The binder, a nanobody, covers a surface made of a helical stretch, a neighbouring tryptophan-bearing loop and a short strand near the start of the target's chain. The target is a HipA N-terminal subdomain 1 domain-containing protein from Actinomyces.

Target sequence: MRRRITVSKSGIALTQANGHSLEIPWKEHPRLIGVRQADAVIVLKNHLETRYPIGYLPLSMRQLERLLSTFSTDGRLRARLAGPEALSTVLAVLEPTEEELTDGSWTWSRRSR

Starting binder: EVQLVESGGGLVQPGGSLRLSCAASGFTFSYYSMHWVRQAPGKGLEWIGRINAFGSTLYAPSLKSLVTISRDNSKNTLYLQMNSLRAEDTATYYCVRLSFDLFLGNSEHWGQGTTVTVSS

Here is the predicted structure of the unmutated complex.
Amino acid sequence: MRRRITVSKSGIALTQANGHSLEIPWKEHPRLIGVRQADAVIVLKNHLETRYPIGYLPLSMRQLERLLSTFSTDGRLRARLAGPEALSTVLAVLEPTEEELTDGSWTWSRRSR
Amino acid sequence: EVQLVESGGGLVQPGGSLRLSCAASGFTFSYYSMHWVRQAPGKGLEWIGRINAFGSTLYAPSLKSLVTISRDNSKNTLYLQMNSLRAEDTATYYCVRLSFDLFLGNSEHWGQGTTVTVSS
């Protein structure tokens, strides 16, 4: 089974290749608080910490943080996940910011031909 | 399968204007943010700006008053309007789909580029 990230109006699911899944409803207000021994550490509104191996994520930690913070706090964007704009909404959240693209930290994987 | 083909480059005089186009195929164009990036001779890559799937634009601060990015989703075409051109705008201009792939993470698809030369 392939690794999978599912983002919906109700929550996020991170599924490992073996089928194990971490599912977090947006109402739990997940926040990425750091990386510990190669695990992403996510805290929920009740102060419960949960962990997920970063090696199973096709996301940078900045992308994961933006995904969690955006959809846990913005109900209007969350509502778009139930409609035809769901994919484009997720892709827009995952884009690098203007600052990331202009402050010299961004490395393009390709160069001019 | 993703193909991006820039056009509209050429020789232009200082102070002139030019509109570049990027024809997209092989993907659902309307779902993706699209970027313009340029490379002056002997220089590194410089991000110009992007337009997202909702039509919202961002620009590099130094170019904000000089460029406009637009898209026509019915024609699968991305545009870059450039005004008040100077010699320092001489570069190869690329359209880029910078996006996300569940297996590879960030993914980049580049066009071949179109060359703009600003010279009297």

All structures and outcomes here are model predictions, and none comes from an experiment. Residues are numbered sequentially along each chain, with no antibody numbering scheme. Each trial swaps residues in the current lead, which at first is the starting binder.

Trial 1 swaps F to L at position 100 and E to T at position 108, both in the binder's CDR3 loop. F100 rests on target L94, while E108 lies against target W108 and hydrogen-bonds to S109. Is the variant predicted to bind less well than the current lead?

Result: Yes, weaker binding is predicted. The variant has no reliable placement on the target, and neither swap can be blamed alone.

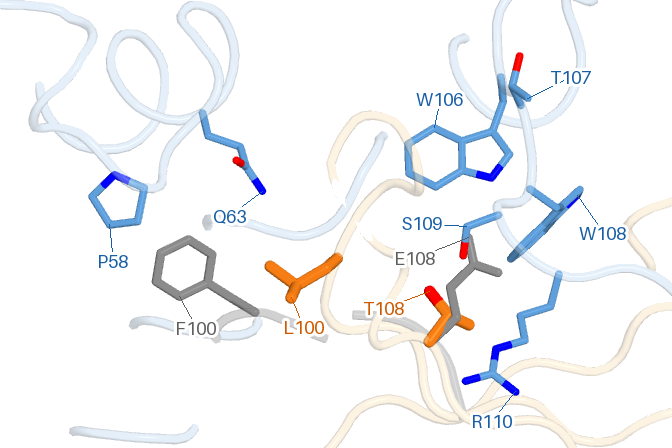
F to L at position 100 and E to T at position 108, overlaid on the earlier pose, with old side chains gray, new ones orange and target residues, including Q63, W108 and S109, blue. The close-ups each come from a single predicted structure, whose polar contacts are dashed; the discussion ignores those that don't recur across predictions.

Trial 2 swaps S to L at position 99, a CDR3 site without lasting target contact. Is the predicted tag better, worse or tie?

Result: Worse. No dependable pose emerges. The bulkier leucine may disturb the loop's shape, but the contacts cannot say.

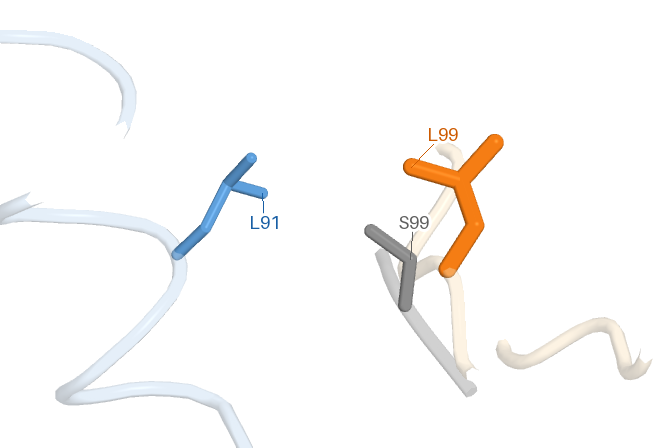
S to L at position 99, with target L91.

Trial 3 swaps F to I at position 100, replacing the ring that rests on target L94. Does this loosen the binder's modelled hold?

Result: No, the modelled hold is about the same, and F100 stays. Isoleucine meets target L94 and E95, suggesting that a sizeable hydrophobic side chain can serve without being aromatic.

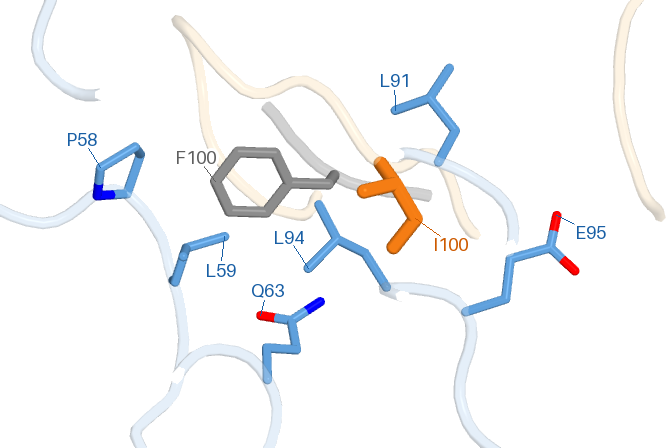
F to I at position 100, with target L91, L94 and E95.

Trial 4 swaps F to L at position 54 in CDR2, where the ring lies against target E85 and S88. Does this reduce predicted affinity?

Result: No, predicted affinity is much as it was, and F54 stays. Leucine makes no lasting contact, so the ring's contacts probably contribute little.

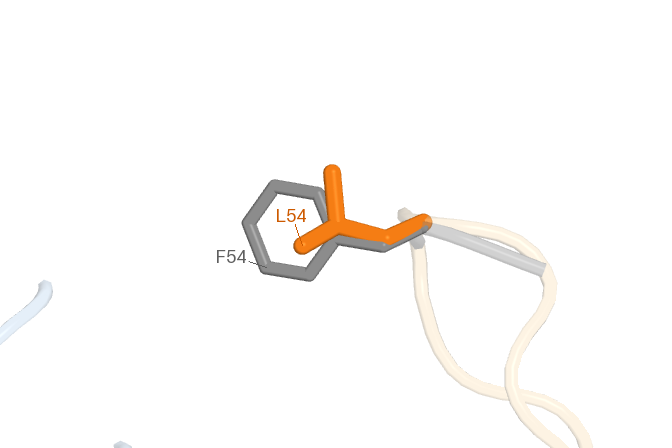
F to L at position 54, with the old binder overlaid on the new pose and no target residue near enough to draw.

Trial 5 swaps S to G at position 33 in CDR1 and L to E at position 98 in CDR3. S33 hydrogen-bonds to target E95, and L98 nestles among target P96, W106 and W108. Is this variant expected to bind less well?

Result: Yes, weaker binding is expected, and its position on the target is uncertain. Burying a charge among nonpolar rings is a plausible cause, though losing the serine's hydroxyl could also matter.

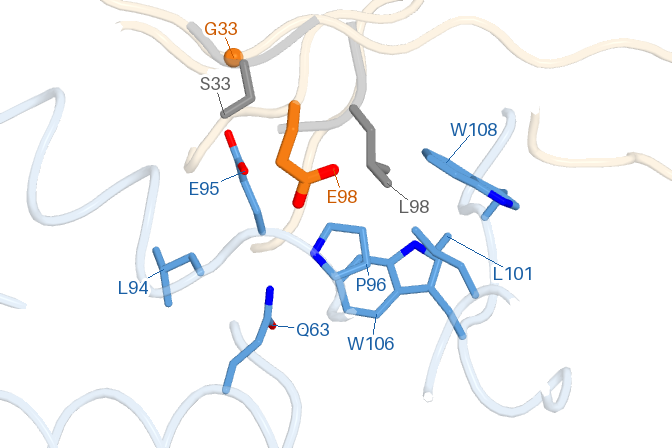
L to E at position 98 and S to G at position 33, with target E95, P96, W106 and W108.

Trial 6 swaps S to H at position 107, where the CDR3 serine has no regular partner on the target. Which tag fits the prediction: better, worse or tie?

Result: Tie, so S107 stays. Histidine finds no partner either, which probably explains the indifference.

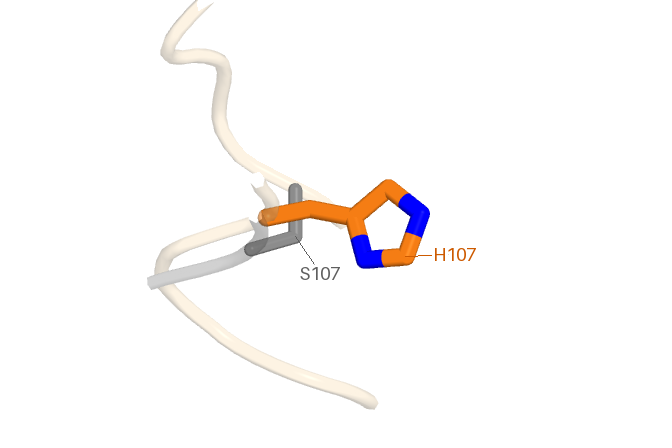
S to H at position 107, with no target residue close enough to show.

Trial 7 swaps L to R at position 98, the leucine among target P96, W106 and W108. Does the binder hold on less well in the model?

Result: Yes, the modelled hold is reduced, with no trustworthy pose. Variants with either charge here have now fared worse, suggesting that this patch needs a nonpolar partner.

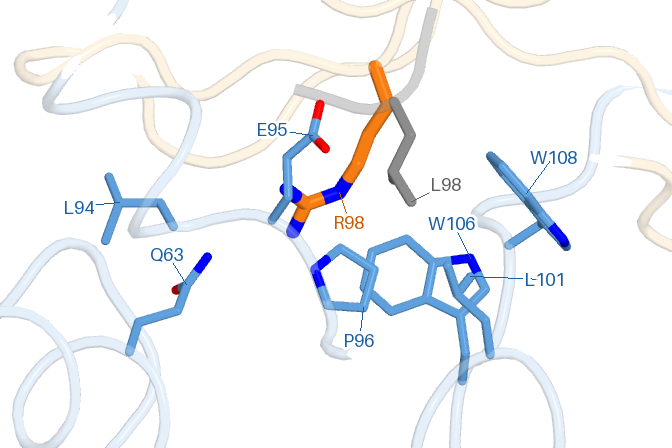
L to R at position 98, with target P96, W106 and W108.

Trial 8 swaps F to S at position 103 in CDR3, where the ring leans on target R2. Does computed affinity fall?

Result: No, computed affinity rises, and this variant becomes the current lead. Serine touches target R4, and binder L102 gains a backbone-to-backbone hydrogen bond with target I5. The smaller side chain may let the loop settle alongside the target's strand.

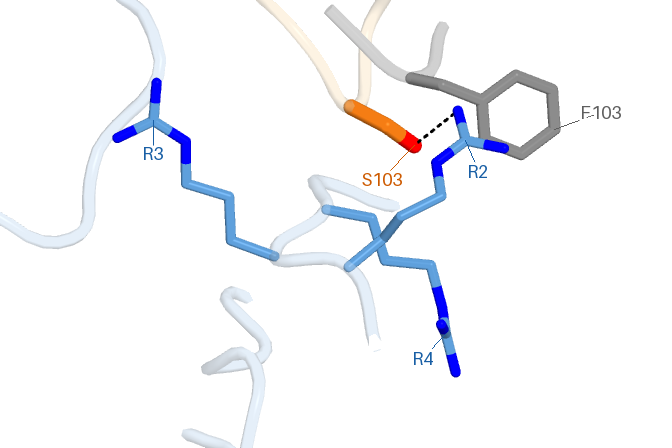
F to S at position 103, with the old binder overlaid on the new pose beside target R2, R3 and R4.

Trial 9 swaps F to V at position 100, which in the current lead touches target Q63 and L94. Is poorer binding predicted?

Result: Yes, poorer binding is predicted, and the variant cannot be placed with confidence. Since isoleucine is tolerated in trial 3, valine may simply be too small to fill the space.

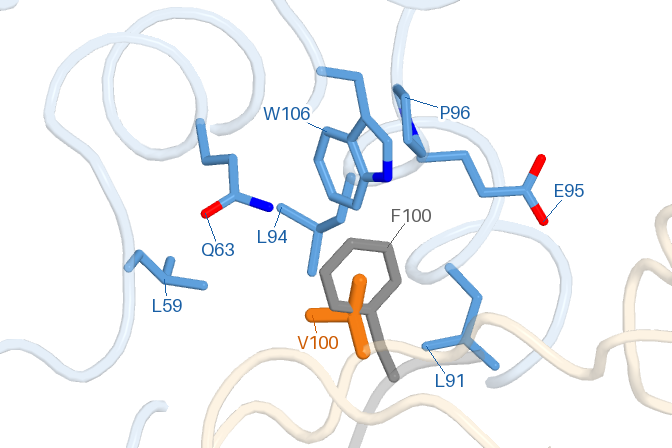
F to V at position 100, with target Q63, L91 and L94.

Trial 10 swaps E to Q at position 108. The glutamate touches target W108 and S109, hydrogen-bonding to the latter's backbone and side chain. Does the prediction read better, worse or tie?

Result: Better, and the swap joins the current lead. Glutamine stays against target W108 and hydrogen-bonds to the backbones of T107 and S109, probably because an amide can donate as well as accept. Binder V96 now reaches target W108 and binder S103 bonds with target R3, although binder S33 loses its bond to target E95.

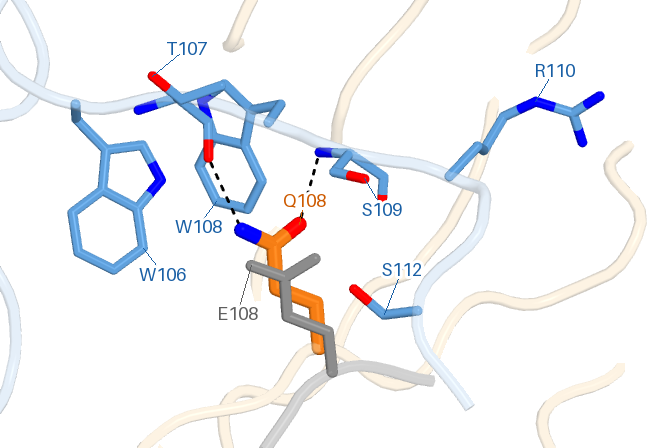
E to Q at position 108, with target T107, W108 and S109.

Trial 11 swaps V to W at position 96, at the base of CDR3 against target W108. Does the predicted hold slacken?

Result: Yes, the predicted hold is reduced. The new ring still touches target W108, but binder W110 loses both its contact there and its bond to the backbone of target S109. The added bulk seems to displace a useful neighbour.

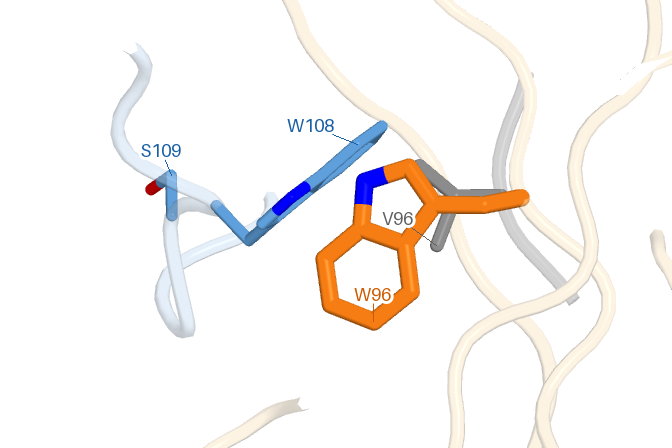
V to W at position 96, with target W108 and S109.

Trial 12 swaps L to M at position 102 in CDR3. The leucine touches target I5, and their backbones share a hydrogen bond. Does this lower predicted affinity?

Result: No, predicted affinity is about level, and L102 stays. Methionine keeps both interactions, as seems reasonable for a similarly sized hydrophobic residue bonding through its backbone.

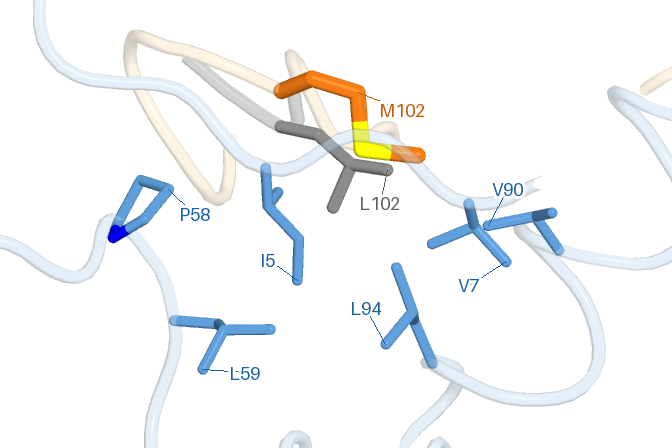
L to M at position 102, with target I5, V7 and L94.

Trial 13 swaps Y to L at position 32 in CDR1, where the ring rests on target L91. Is weaker binding expected?

Result: No, comparable binding is expected, and Y32 stays. Leucine only grazes target L91, but binder S33 regains its bond to target E95, perhaps compensating.

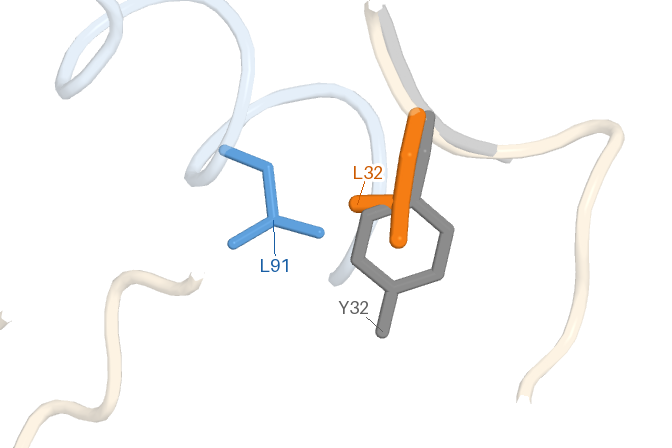
Y to L at position 32, with target L91.

Trial 14 swaps Y to V at position 31 in CDR1 and G to D at position 55 in CDR2. Y31 just brushes target L87 and L91, and G55 has no lasting contact. Is the computed tag better, worse or tie?

Result: Better, and both swaps enter the current lead. Valine sits against target L87 and S88, while aspartate finds no steady partner. A compact side chain may fit this helix more snugly, but the trial cannot divide the credit between the swaps.

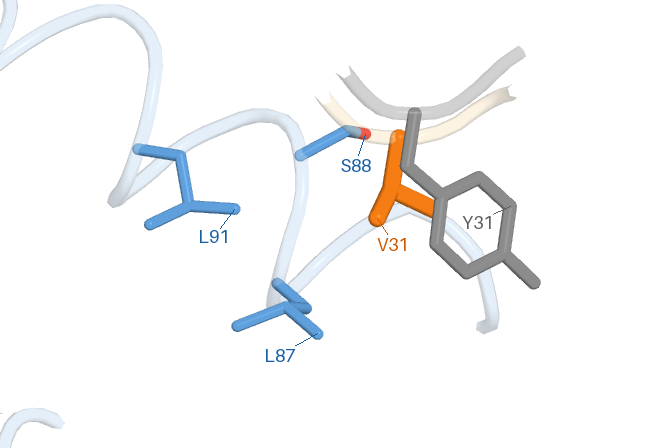
Y to V at position 31, with target L87, S88 and L91.

Trial 15 swaps V to D at position 31, replacing the valine on target L87 and S88. Does this weaken the modelled grip?

Result: Yes, the modelled grip weakens. Aspartate touches only target L87, and binder S103 loses its bonds to target R3. A charged group is probably a poor match for the target's leucine.

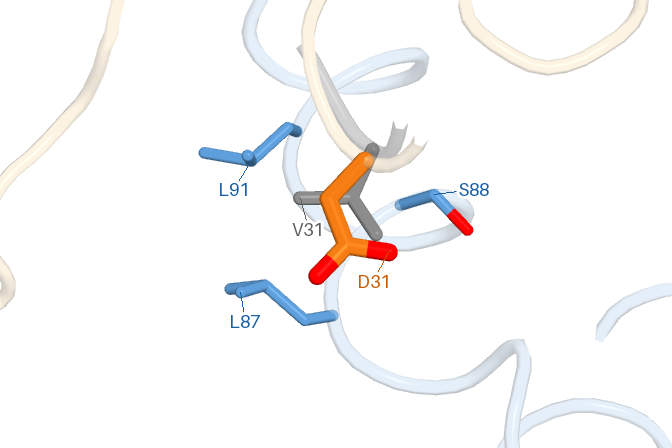
V to D at position 31, with target L87, S88 and L91.

Trial 16 swaps V to M at position 31, again starting from valine against target L87 and S88. Does computed affinity drop?

Result: Yes, computed affinity drops sharply. Methionine also touches only target L87. Valine's short, branched shape may matter beyond its hydrophobicity, though the contacts do not explain so large a loss.

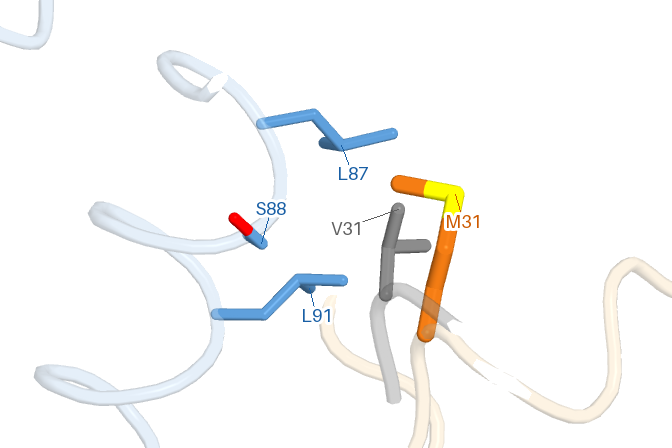
V to M at position 31, with target L87, S88 and L91.

Trial 17 swaps N to L at position 106 in CDR3, where asparagine hydrogen-bonds to target Q63. Is this variant predicted to bind the target less well than the current lead?

Result: Yes, far weaker binding is predicted. Leucine lies against target P96 and W106 instead, and binder F100 trades target L91 and E95 for L59. The new nonpolar contacts apparently cannot replace a hydrogen bond that may position the loop.

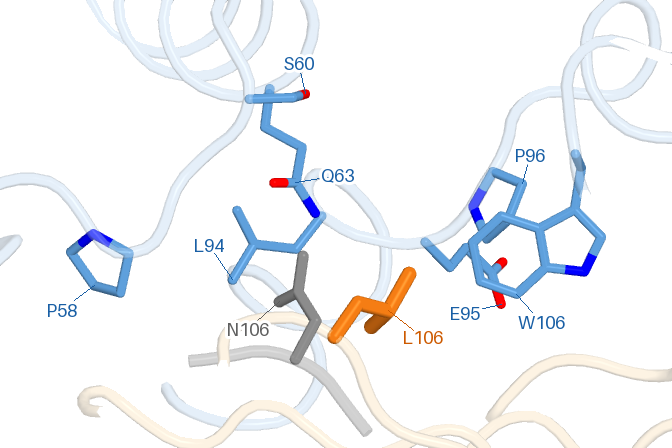
N to L at position 106, with target Q63, P96 and W106.

Trial 18 swaps S to T at position 103 and Q to E at position 108. S103 bonds with target R3 and touches R4, while Q108 bonds to the backbones of target T107 and S109. Which tag does the prediction give: better, worse or tie?

Result: Worse. Threonine touches only target R2, and glutamate bonds to target S109 but not T107. Binder R50 gains a salt bridge to target E95, apparently too little to compensate. Trial 10 suggests that glutamate bears some blame, while threonine's share is unknown.

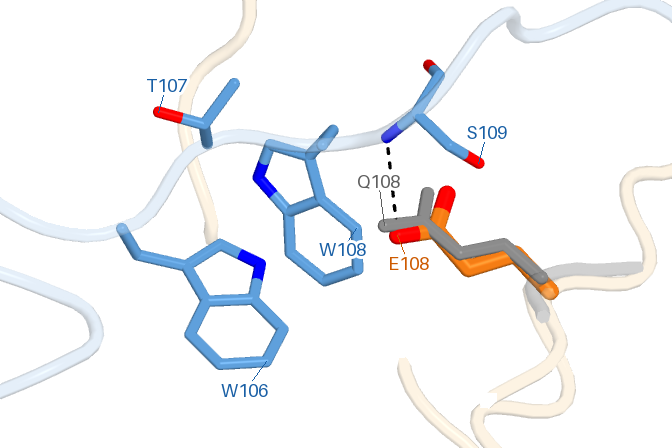
Q to E at position 108, with target T107, W108 and S109.

Trial 19 swaps Y to F at position 32, taking the hydroxyl off the ring that rests on target L91. Does the predicted hold loosen?

Result: No, the predicted hold is essentially unaffected, and Y32 stays. Phenylalanine keeps the contact, so the hydroxyl appears dispensable.

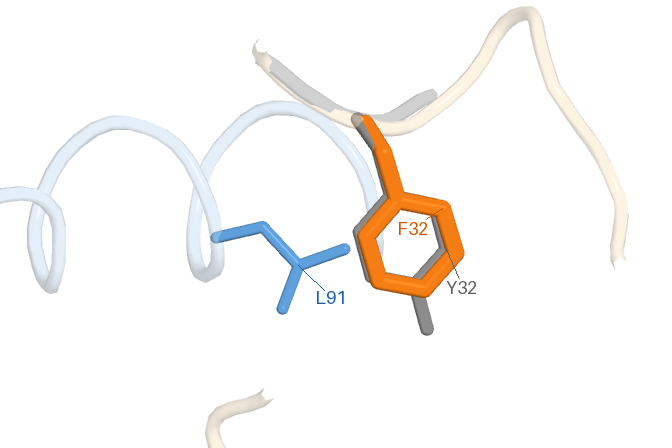
Y to F at position 32, with target L91.

The best design overall comes from trial 14 and is predicted to bind far better than the start. It carries Y to V at position 31, G to D at position 55, F to S at position 103 and E to Q at position 108.

Final binder: EVQLVESGGGLVQPGGSLRLSCAASGFTFSVYSMHWVRQAPGKGLEWIGRINAFDSTLYAPSLKSLVTISRDNSKNTLYLQMNSLRAEDTATYYCVRLSFDLSLGNSQHWGQGTTVTVSS

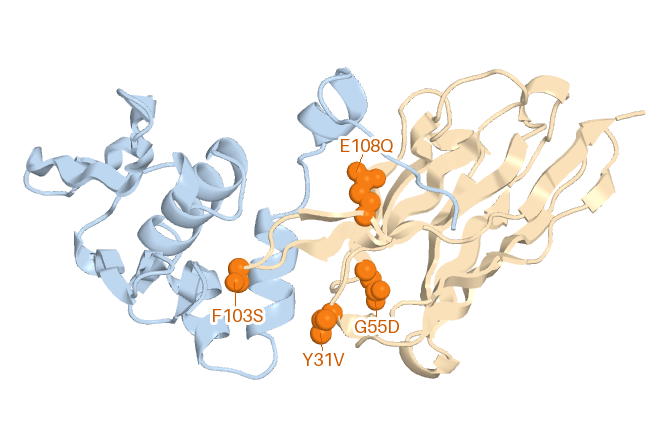
The final complex, with the target pale blue, the binder pale orange and side chains that differ from the start as orange spheres.

The predictions favor a binder that surrounds target W108 with largely nonpolar side chains: framework V37, L45, W47 and W110, together with V96 and L98 of CDR3. Along the target's helix from L87 to L94, they favor compact valine at binder position 31 and a sizeable hydrophobic residue, phenylalanine or isoleucine, at 100. Binder positions 32, 54, 102 and 107 tolerate the alternatives tried.

Around that core, the predictions favor well-placed hydrogen bonds: a small serine at binder position 103, where CDR3 pairs with target R3 and I5, asparagine at 106 for target Q63, and glutamine at 108 for the backbone of target T107 and S109. In the binder, they argue against charge at 98, extra bulk at 96 or 99, valine at 100, aspartate or methionine at 31, and leucine in place of the amide at 106.